# Reading a nanobody's interface with a YraN family protein

The surface this nanobody covers, on a YraN family protein from Vampirovibrio, spans one face of a helix, nearby loops, a strand and part of the C-terminal region. All structures and binding effects described here come from computation rather than experiment.

Target sequence: MSQAGNQTGHRGEQIAQLFLRQKGFRIEALNWRWGKNGEIDLVVFHPEVKLLAFVEVKTRKSLAQGSPQEAVDQKKIHQILSLAEAYLSTHPVSADVSIRFDVIAIYFPGGAQPANITHIESAFTSNDA

Starting nanobody: QVQLQESGGGLVQAGGSLRLSCAASGNTDNISMSGWYRQAPGKERELVAGIVFNGTLLYADSVKGRFTISRDNAKNTVYLQMNSLKPEDTAVYYCAVSRWLQSGGIRRRRYWGQGTQVTVSS

Computed backbone of the complex, before any changes:
């Protein structure tokens, strides 16, 4: 995938940010990385409920049914959990803050139609590792 | 509850080495990270090195290449080998363990050792 694939992924991440801000989240980090261990697409904090969420953004070109829209495989779960621990070990977070791991799936139907956004809260937990 | 027993601190000349040990006991289920933080006078406690549950290593930039963290899972013990010590490494070093706790939601609980003094003289 060349420039077009990168623009679709970048567009999806921008849509996810706007969507999460409209739900009351602040964006704490974008594309957060630790060395060669991959990245977390979004780290977001909701001050009203004291919730820090680590968010995976998935963008698709079809509504074809299946696990990729909702599922995060074990390898990706391990990666996200390890990056989340790296984030938490290097950024002070209050003990009363809850942690959540979410997926935002975005489908682009084409033409002038608006994107379809699915927010899967608690897509996995620390026990899934 | 997690209990942490630290050892290995002391006074050392610049350029010297020390090895810190931290043995964990009690409820060690769901450990997400084990490692070392340090706090120099007048400064905030900062991460020095850590091992994440999947083996990922964390190092502060200031210690990369000089410090090595390792773990012995059979003994529930984490080690920090500190080489090429400098006076700016002088601090109280704290062992830290984090656990994931799940009761309705997910929380991360951090446990701390009592601290061990490392003093590097010139």
């Amino acid at each position: 995938m060349s420039q077009a694939g990168n623009q679709t992924g970048h567009r999806g991440e921008q849509i996810a940010q706007l969507f999460l801000r409209q739900k009351g989240f602040r964006i704490e980090a974008l594309n957060w990385r630790w060395g060669k261990n991959g990245e977390i697409d979004l780290v977001v904090f909701h001050p009203e409920v004291k919730l820090l969420a680590f968010v995976e953004v998935k963008t698709r070109k079809s509504l074809a049914q299946g696990s990729p829209q909702e599922a995060v495989d074990q390898k990706k779960i391990h990666q996200i959990l390890s990056l989340a621990e790296a984030y938490l070990s290097t950024h002070p977070v209050s003990a009363d803050v809850s942690i959540r791991f979410d997926v935002i799936a975005i489908y682009f139907p084409g033409g002038a139609q608006p994107a379809n956004i699915t927010h899967i809260e608690s897509a996995f937990t620390s026990n899934d590792a | 509850q997690v209990q942490l027993q630290e050892s290995g601190g002391g006074l050392v000349q610049a350029g010297g080495s020390l090895r810190l040990s931290c043995a964990a006991s009690g409820n060690t289920d769901n450990i997400s990270m084990s490692g070392w933080y340090r706090q120099a006078p007048g400064k905030e406690r900062e991460l020095v090195a850590g091992i994440v549950f999947n083996g990922t290593l964390l190092y502060a930039d200031s210690v990369k290449g000089r410090f090595t963290i390792s773990r012995d899972n059979a003994k529930n013990t984490v080690y920090l080998q500190m080489n090429s010590l400098k006076p700016e490494d002088t601090a109280v070093y704290y062992c830290a363990v984090s656990r994931w706790l799940q009761s309705g939601g997910i929380r991360r609980r951090r446990y701390w050792g009592q601290g061990t003094q490392v003093t590097v003289s010139s």

Residues are numbered sequentially along each chain, not by an antibody scheme. Each variant is made from the best design so far and compared with it.

## CDR3 and its neighbours on the helix and strand

In CDR3, binder Arg108 forms a salt bridge with Glu85 on the target helix and lies against target Leu88, hydrogen bonding to its backbone. What does Arg108 to Trp do?

Prediction: The variant ranks higher, and Trp108 is carried forward. It hydrogen bonds to target Glu85 and rests on Leu88, while binder Ser98 and Trp100 also gain bonds to Glu85. The indole probably suits this spot by covering a nonpolar side chain while still offering the carboxylate a donor.

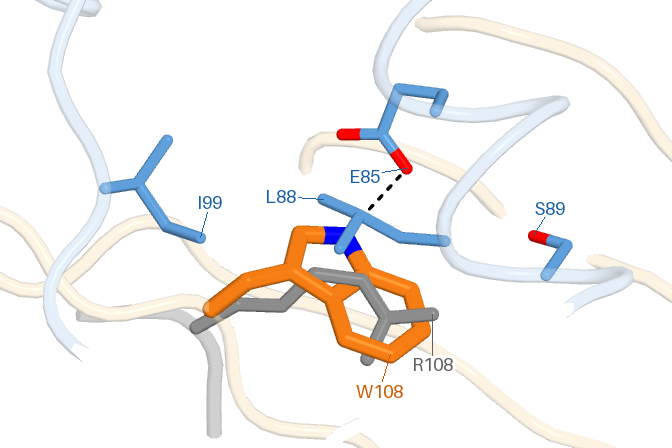
Arg108 to Trp near target Glu85 and Leu88, with the old side chain gray, the new one orange and target residues blue. Here and below, any dashes link polar atoms that lie close in one sampled model; the discussion ignores those that don't recur across predictions.

Binder Ile106 pairs its backbone with that of target Ile99 and nestles against Ile99, Phe101 and Thr125. How does Ile106 to His fare?

Prediction: It ranks lower. Histidine keeps the pairing and adds hydrogen bonds to target Ser122 and the Ile99 backbone, but leans on Arg100 instead of the original patch. The polar gains apparently do not repay the lost nonpolar contact.

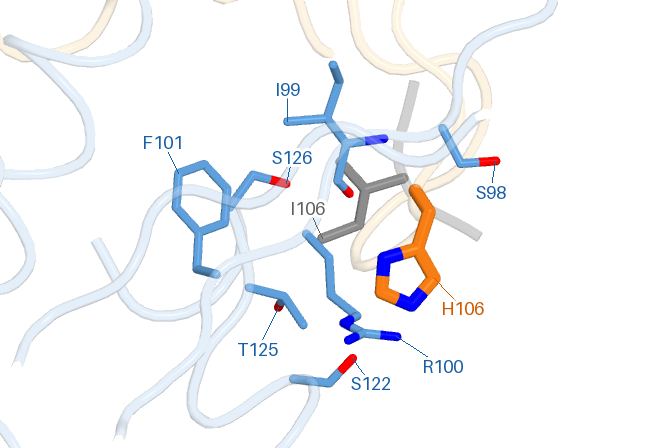
Ile106 to His beside target Ile99, Arg100, Phe101 and Ser122.

Binder Met33, in CDR1, rests against target Glu85. What follows from Met33 to Arg?

Prediction: The design ranks far lower. Arginine makes a salt bridge with Glu85, but binder Val52 and Phe53 lose contacts with the helix. Accommodating the long, charged side chain may disturb neighbouring CDR2.

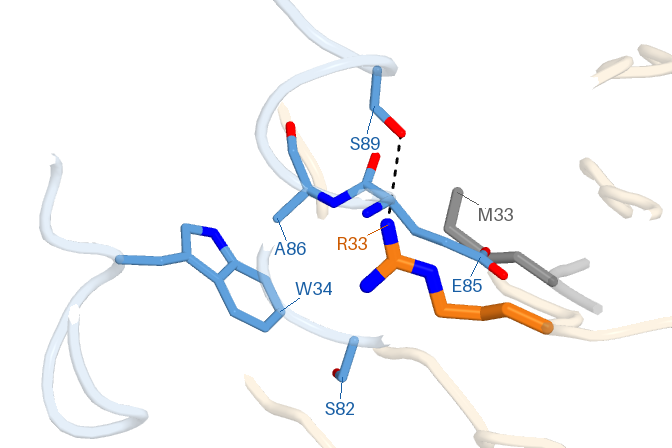
Met33 to Arg near target Ser82, Glu85 and Ser89.

Binder Val52, in CDR2, touches target Ser82 and Glu85, while binder Ile106 covers target Ile99, Phe101 and Thr125. What if Val52 to Tyr is combined with Ile106 to Leu?

Prediction: Together they rank far lower. Tyr52 meets target Glu85 and Ala86 but not Ser82, and Leu106 no longer reaches target Thr125. Either the added bulk or the altered branching could spoil the fit.

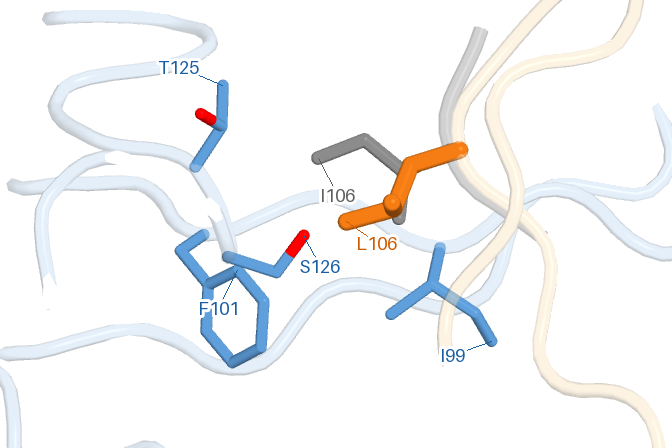
Ile106 to Leu beside target Ile99, Phe101 and Thr125.

In CDR3, binder Gln102 hydrogen bonds to target Thr125 and Asn127, and binder Trp108 engages target Glu85 and Leu88. Where do Gln102 to Phe and Trp108 to Tyr leave the design?

Prediction: It ranks lower. Tyr108 retains both partners, whereas Phe102 only lies against Asn127, without glutamine's hydrogen bonds. That loss is a plausible cause, though the smaller ring at 108 may contribute.

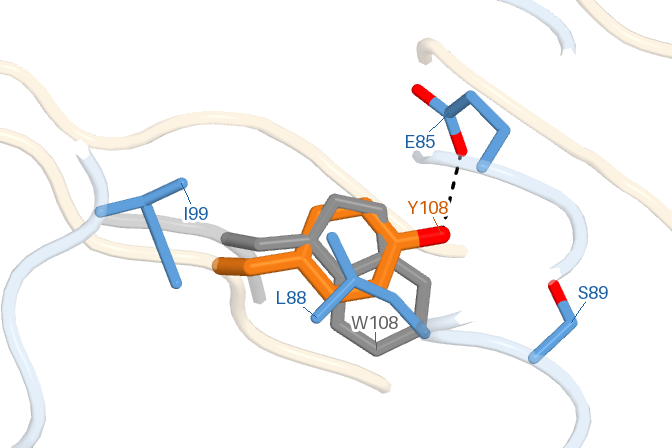
Trp108 to Tyr near target Glu85 and Leu88.

## CDR2, CDR3 and the loops flanking the helix

Binder Leu58, in CDR2, sits between the target's loop residue Trp34 and helix residue Ala86. What is the effect of Leu58 to Phe?

Prediction: This variant ranks higher and becomes the best design so far. Phe58 keeps both contacts and also reaches target Asn37, Ser82 and Leu83, while the backbones of binder Leu57 and Tyr59 bond to target Asn37 and Trp34, respectively. The flat, nonpolar ring seems to fill the space between loop and helix more completely.

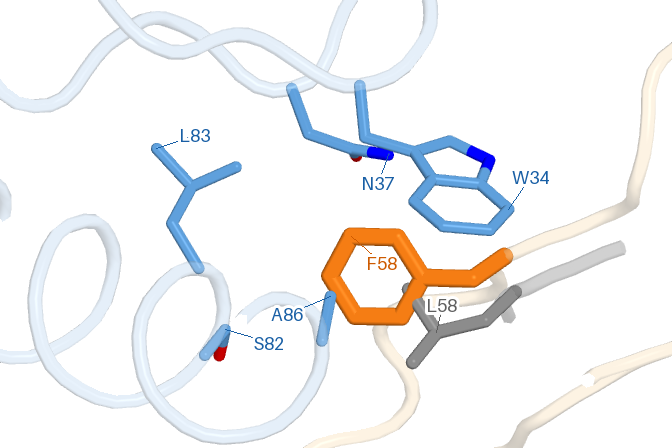
Leu58 to Phe among target Trp34, Asn37, Ser82, Leu83 and Ala86.

Next door, binder Tyr59 hydrogen bonds through its backbone to target Trp34. How does Tyr59 to Phe compare?

Prediction: The ranking is about the same, and Tyr59 stays. The bond survives, as expected for one that does not use the side-chain hydroxyl.

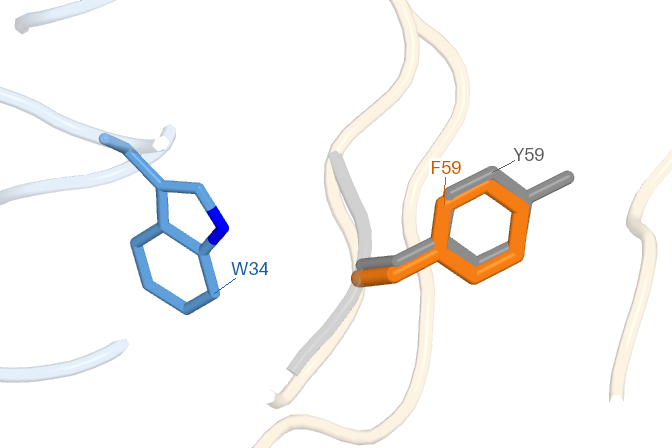
Tyr59 to Phe beside target Trp34.

Binder Arg107, in CDR3, now only grazes the target from Ala95 to Ile99, where a loop enters the strand. What comes of Arg107 to Trp?

Prediction: The mutation ranks lower. Tryptophan settles against target Asp96, Val97 and Ser98, but binder Leu57 and Phe58 lose hold of target Asn37. The rigid ring may gain local contact by shifting the nanobody elsewhere.

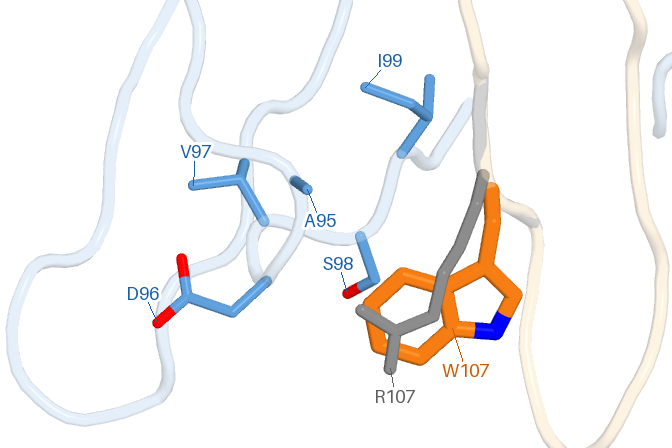
Arg107 to Trp along target Ala95 to Ile99.

Binder Phe53, in CDR2, makes only glancing contact with target Ala129. What about Phe53 to Leu?

Prediction: The two designs rank about level, so Phe53 remains. Leucine finds no lasting partner, suggesting that this position contributes little.

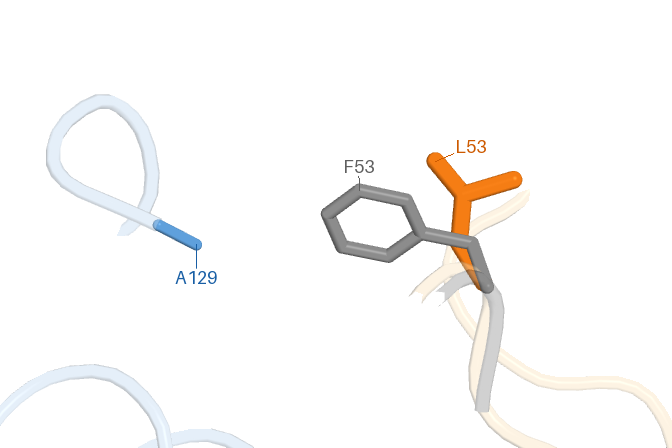
Phe53 to Leu near target Ala129.

Binder Met33 touches target Glu85, and binder Arg110, in CDR3, bonds to the backbone of target Ser89. How do Met33 to Tyr and Arg110 to Ser fare together?

Prediction: The pair ranks far lower. Tyr33 lies on Ser89 rather than Glu85, Ser110 has no stable contact, and binder Ser32 loses its bond to Glu85. Crowding at 33, lost reach at 110, or both could be responsible.

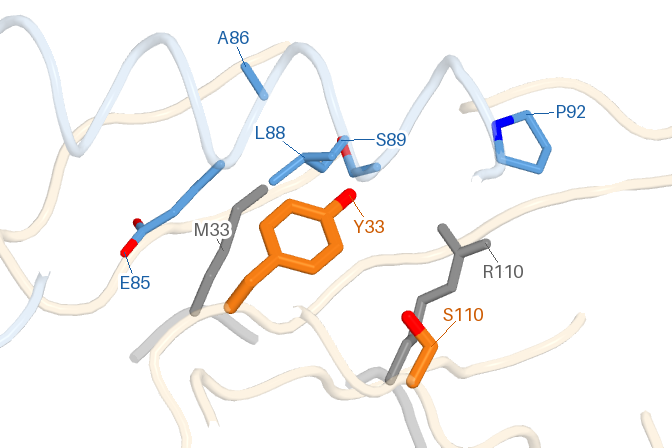
Met33 to Tyr and Arg110 to Ser near target Glu85 and Ser89.

Binder Phe58 spans the target's Trp34 loop and helix, and the binder's Ser98, in CDR3, bonds to target Glu85. What happens with Phe58 to Met plus Ser98 to His?

Prediction: This combination ranks lower. His98 preserves the bond, but Met58 touches only target Trp34 and Ala86, and the backbone bonds from binder Leu57 and Tyr59 disappear. Losing the ring is a likely cause, although a cost from His98 cannot be excluded.

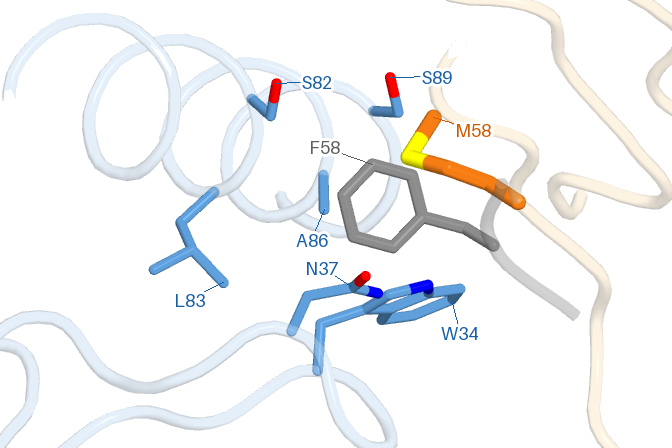
Phe58 to Met among target Trp34, Asn37, Leu83 and Ala86.

Binder Phe58 contacts target Trp34, Asn37, Ser82, Leu83 and Ala86. Where does Phe58 to His rank?

Prediction: Lower than the best design so far. Histidine still meets Trp34 and Ala86 and hydrogen bonds to Asn37 and the Ser82 backbone, but misses Leu83. A smaller, polar ring probably fills the space less well and costs more to take out of water.

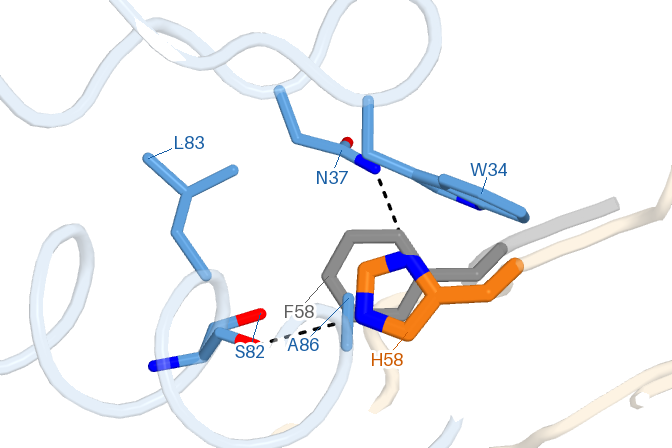
Phe58 to His among target Trp34, Asn37, Ser82 and Ala86.

Binder Arg107 skims target Ala95 to Ile99. What does Arg107 to Ala do?

Prediction: The variant ranks far lower. Alanine makes no persistent contact, binder Trp100 loses packing against target Ala84 and Glu85, and binder Leu57 loses its bond to target Asn37. Arginine's light contacts do not explain so large a drop, though its charge may matter near target Asp96.

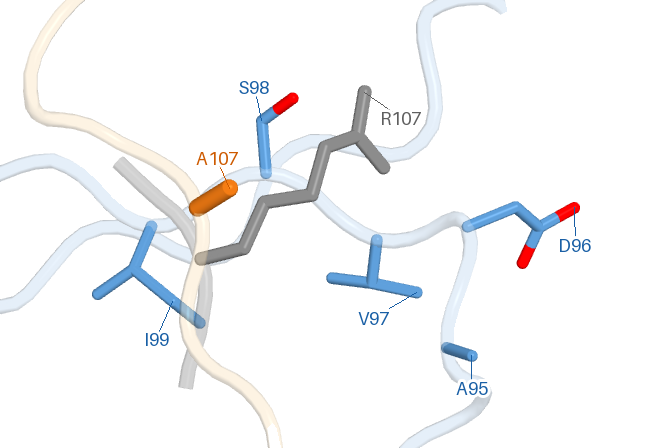
Arg107 to Ala along target Ala95 to Ile99.

Binder Phe58 links target Trp34 and Asn37 with the helix. What is the result of Phe58 to Trp?

Prediction: Tryptophan ranks far lower. It touches only target Trp34, and the neighbouring backbone bonds to the loop vanish. The double ring appears too large for the space that phenylalanine occupies.

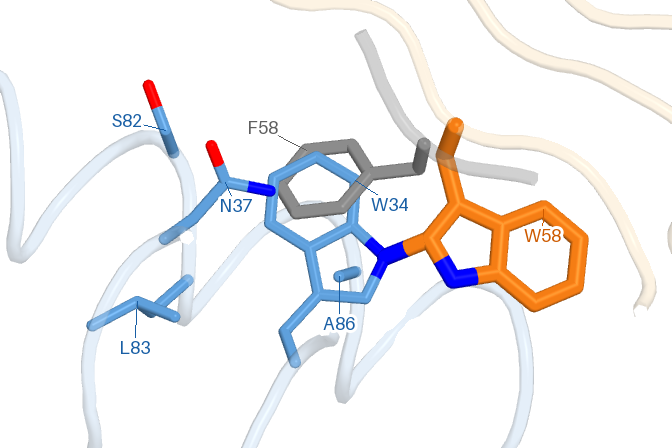
Phe58 to Trp near target Trp34, Asn37, Leu83 and Ala86.

## Around target Ser82, Asp96 and Asn37

Binder Asn54, in CDR2, hydrogen bonds to target Ser82, while binder Arg107 brushes the stretch around target Asp96. How do Asn54 to Phe and Arg107 to Lys compare with the best design so far?

Prediction: The variant ranks higher, and both mutations are kept. Phe54 lies against target His78, Leu81, Ser82 and Ala129, and binder Thr56 now bonds to Ser82. Lys107 runs along target Asp96, Val97 and Ser98, hydrogen bonding to the last. Broader coverage of the helix, a better-fitting positive side chain, or both may account for the gain.

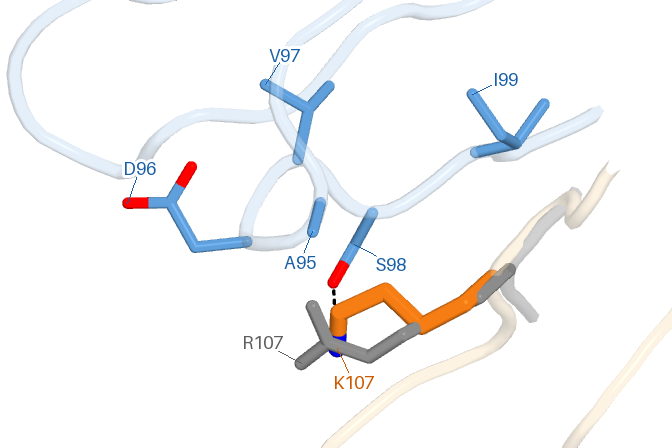
Arg107 to Lys beside target Asp96, Val97 and Ser98.

Binder Leu57, in CDR2, is now only just in contact with target Asn37. What follows from Leu57 to Pro?

Prediction: The design ranks lower. Proline has no regular partner, and binder Ser32 loses its hydrogen bond to target Glu85, which binder Met33 also leaves. Proline restricts the backbone and lacks an amide hydrogen, so it may reshape CDR2 and alter how the nanobody sits.

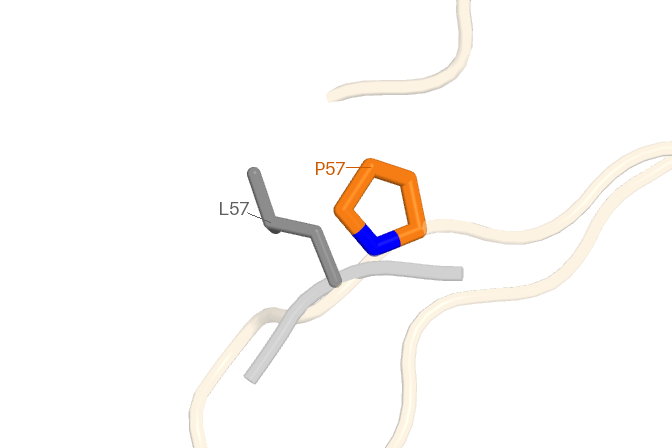
Leu57 to Pro, with no target residue near enough to be drawn.

Binder Phe53, now beside Phe54, still only grazes target Ala129. How does Phe53 to Met fare?

Prediction: The ranking is essentially unchanged, and Phe53 is retained. Methionine touches Ala129 just as lightly, again suggesting a peripheral position.

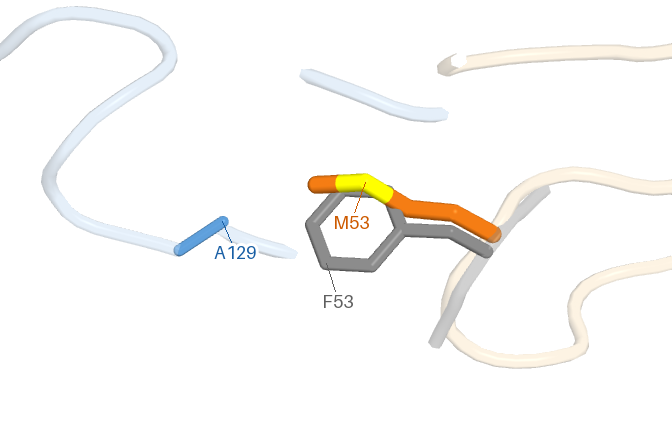
Phe53 to Met near target Ala129.

## The whole interface

The best design overall carries Asn54 to Phe, Leu58 to Phe, Arg107 to Lys and Arg108 to Trp. It ranks far higher than the starting nanobody, and its interface is predicted with confidence.

Final sequence: QVQLQESGGGLVQAGGSLRLSCAASGNTDNISMSGWYRQAPGKERELVAGIVFFGTLFYADSVKGRFTISRDNAKNTVYLQMNSLKPEDTAVYYCAVSRWLQSGGIKWRRYWGQGTQVTVSS

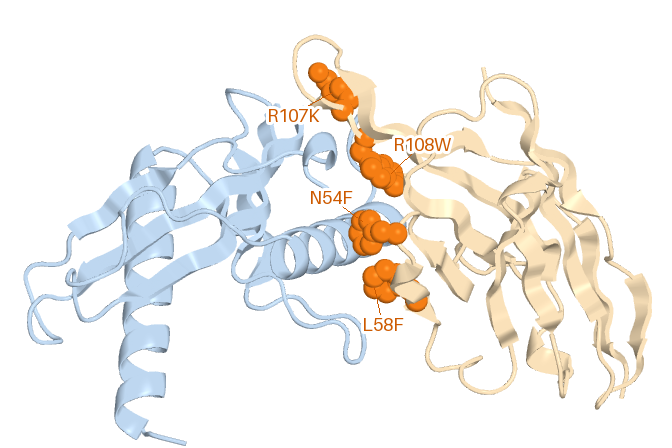
The final complex, with the target pale blue, the binder pale orange and side chains that differ from the start as orange spheres.

Along the target helix, the predictions favor nonpolar cover combined with neutral hydrogen bond donors. Binder Ser32, Ser98, Trp100 and Trp108 all bond to target Glu85, and both tryptophans cover target Leu88. Binder Met33 rests against Glu85, while binder Tyr37 and Arg110 hold target Ser89.

Between the helix and the Trp34 loop, they favor phenylalanine at binder position 58 over smaller, more polar or larger side chains. At the strand, they favor nonpolar isoleucine at 106 and a long, flexible, positive residue at 107. Phe54 and Lys107 are supported only as a pair, while positions 53 and 59 tolerate the conservative changes tried.

The predictions argue against arginine at binder position 33, proline at 57, tryptophan at 58, and alanine or tryptophan at 107. More broadly, they disfavor gaining a hydrogen bond or salt bridge at the expense of close nonpolar fit.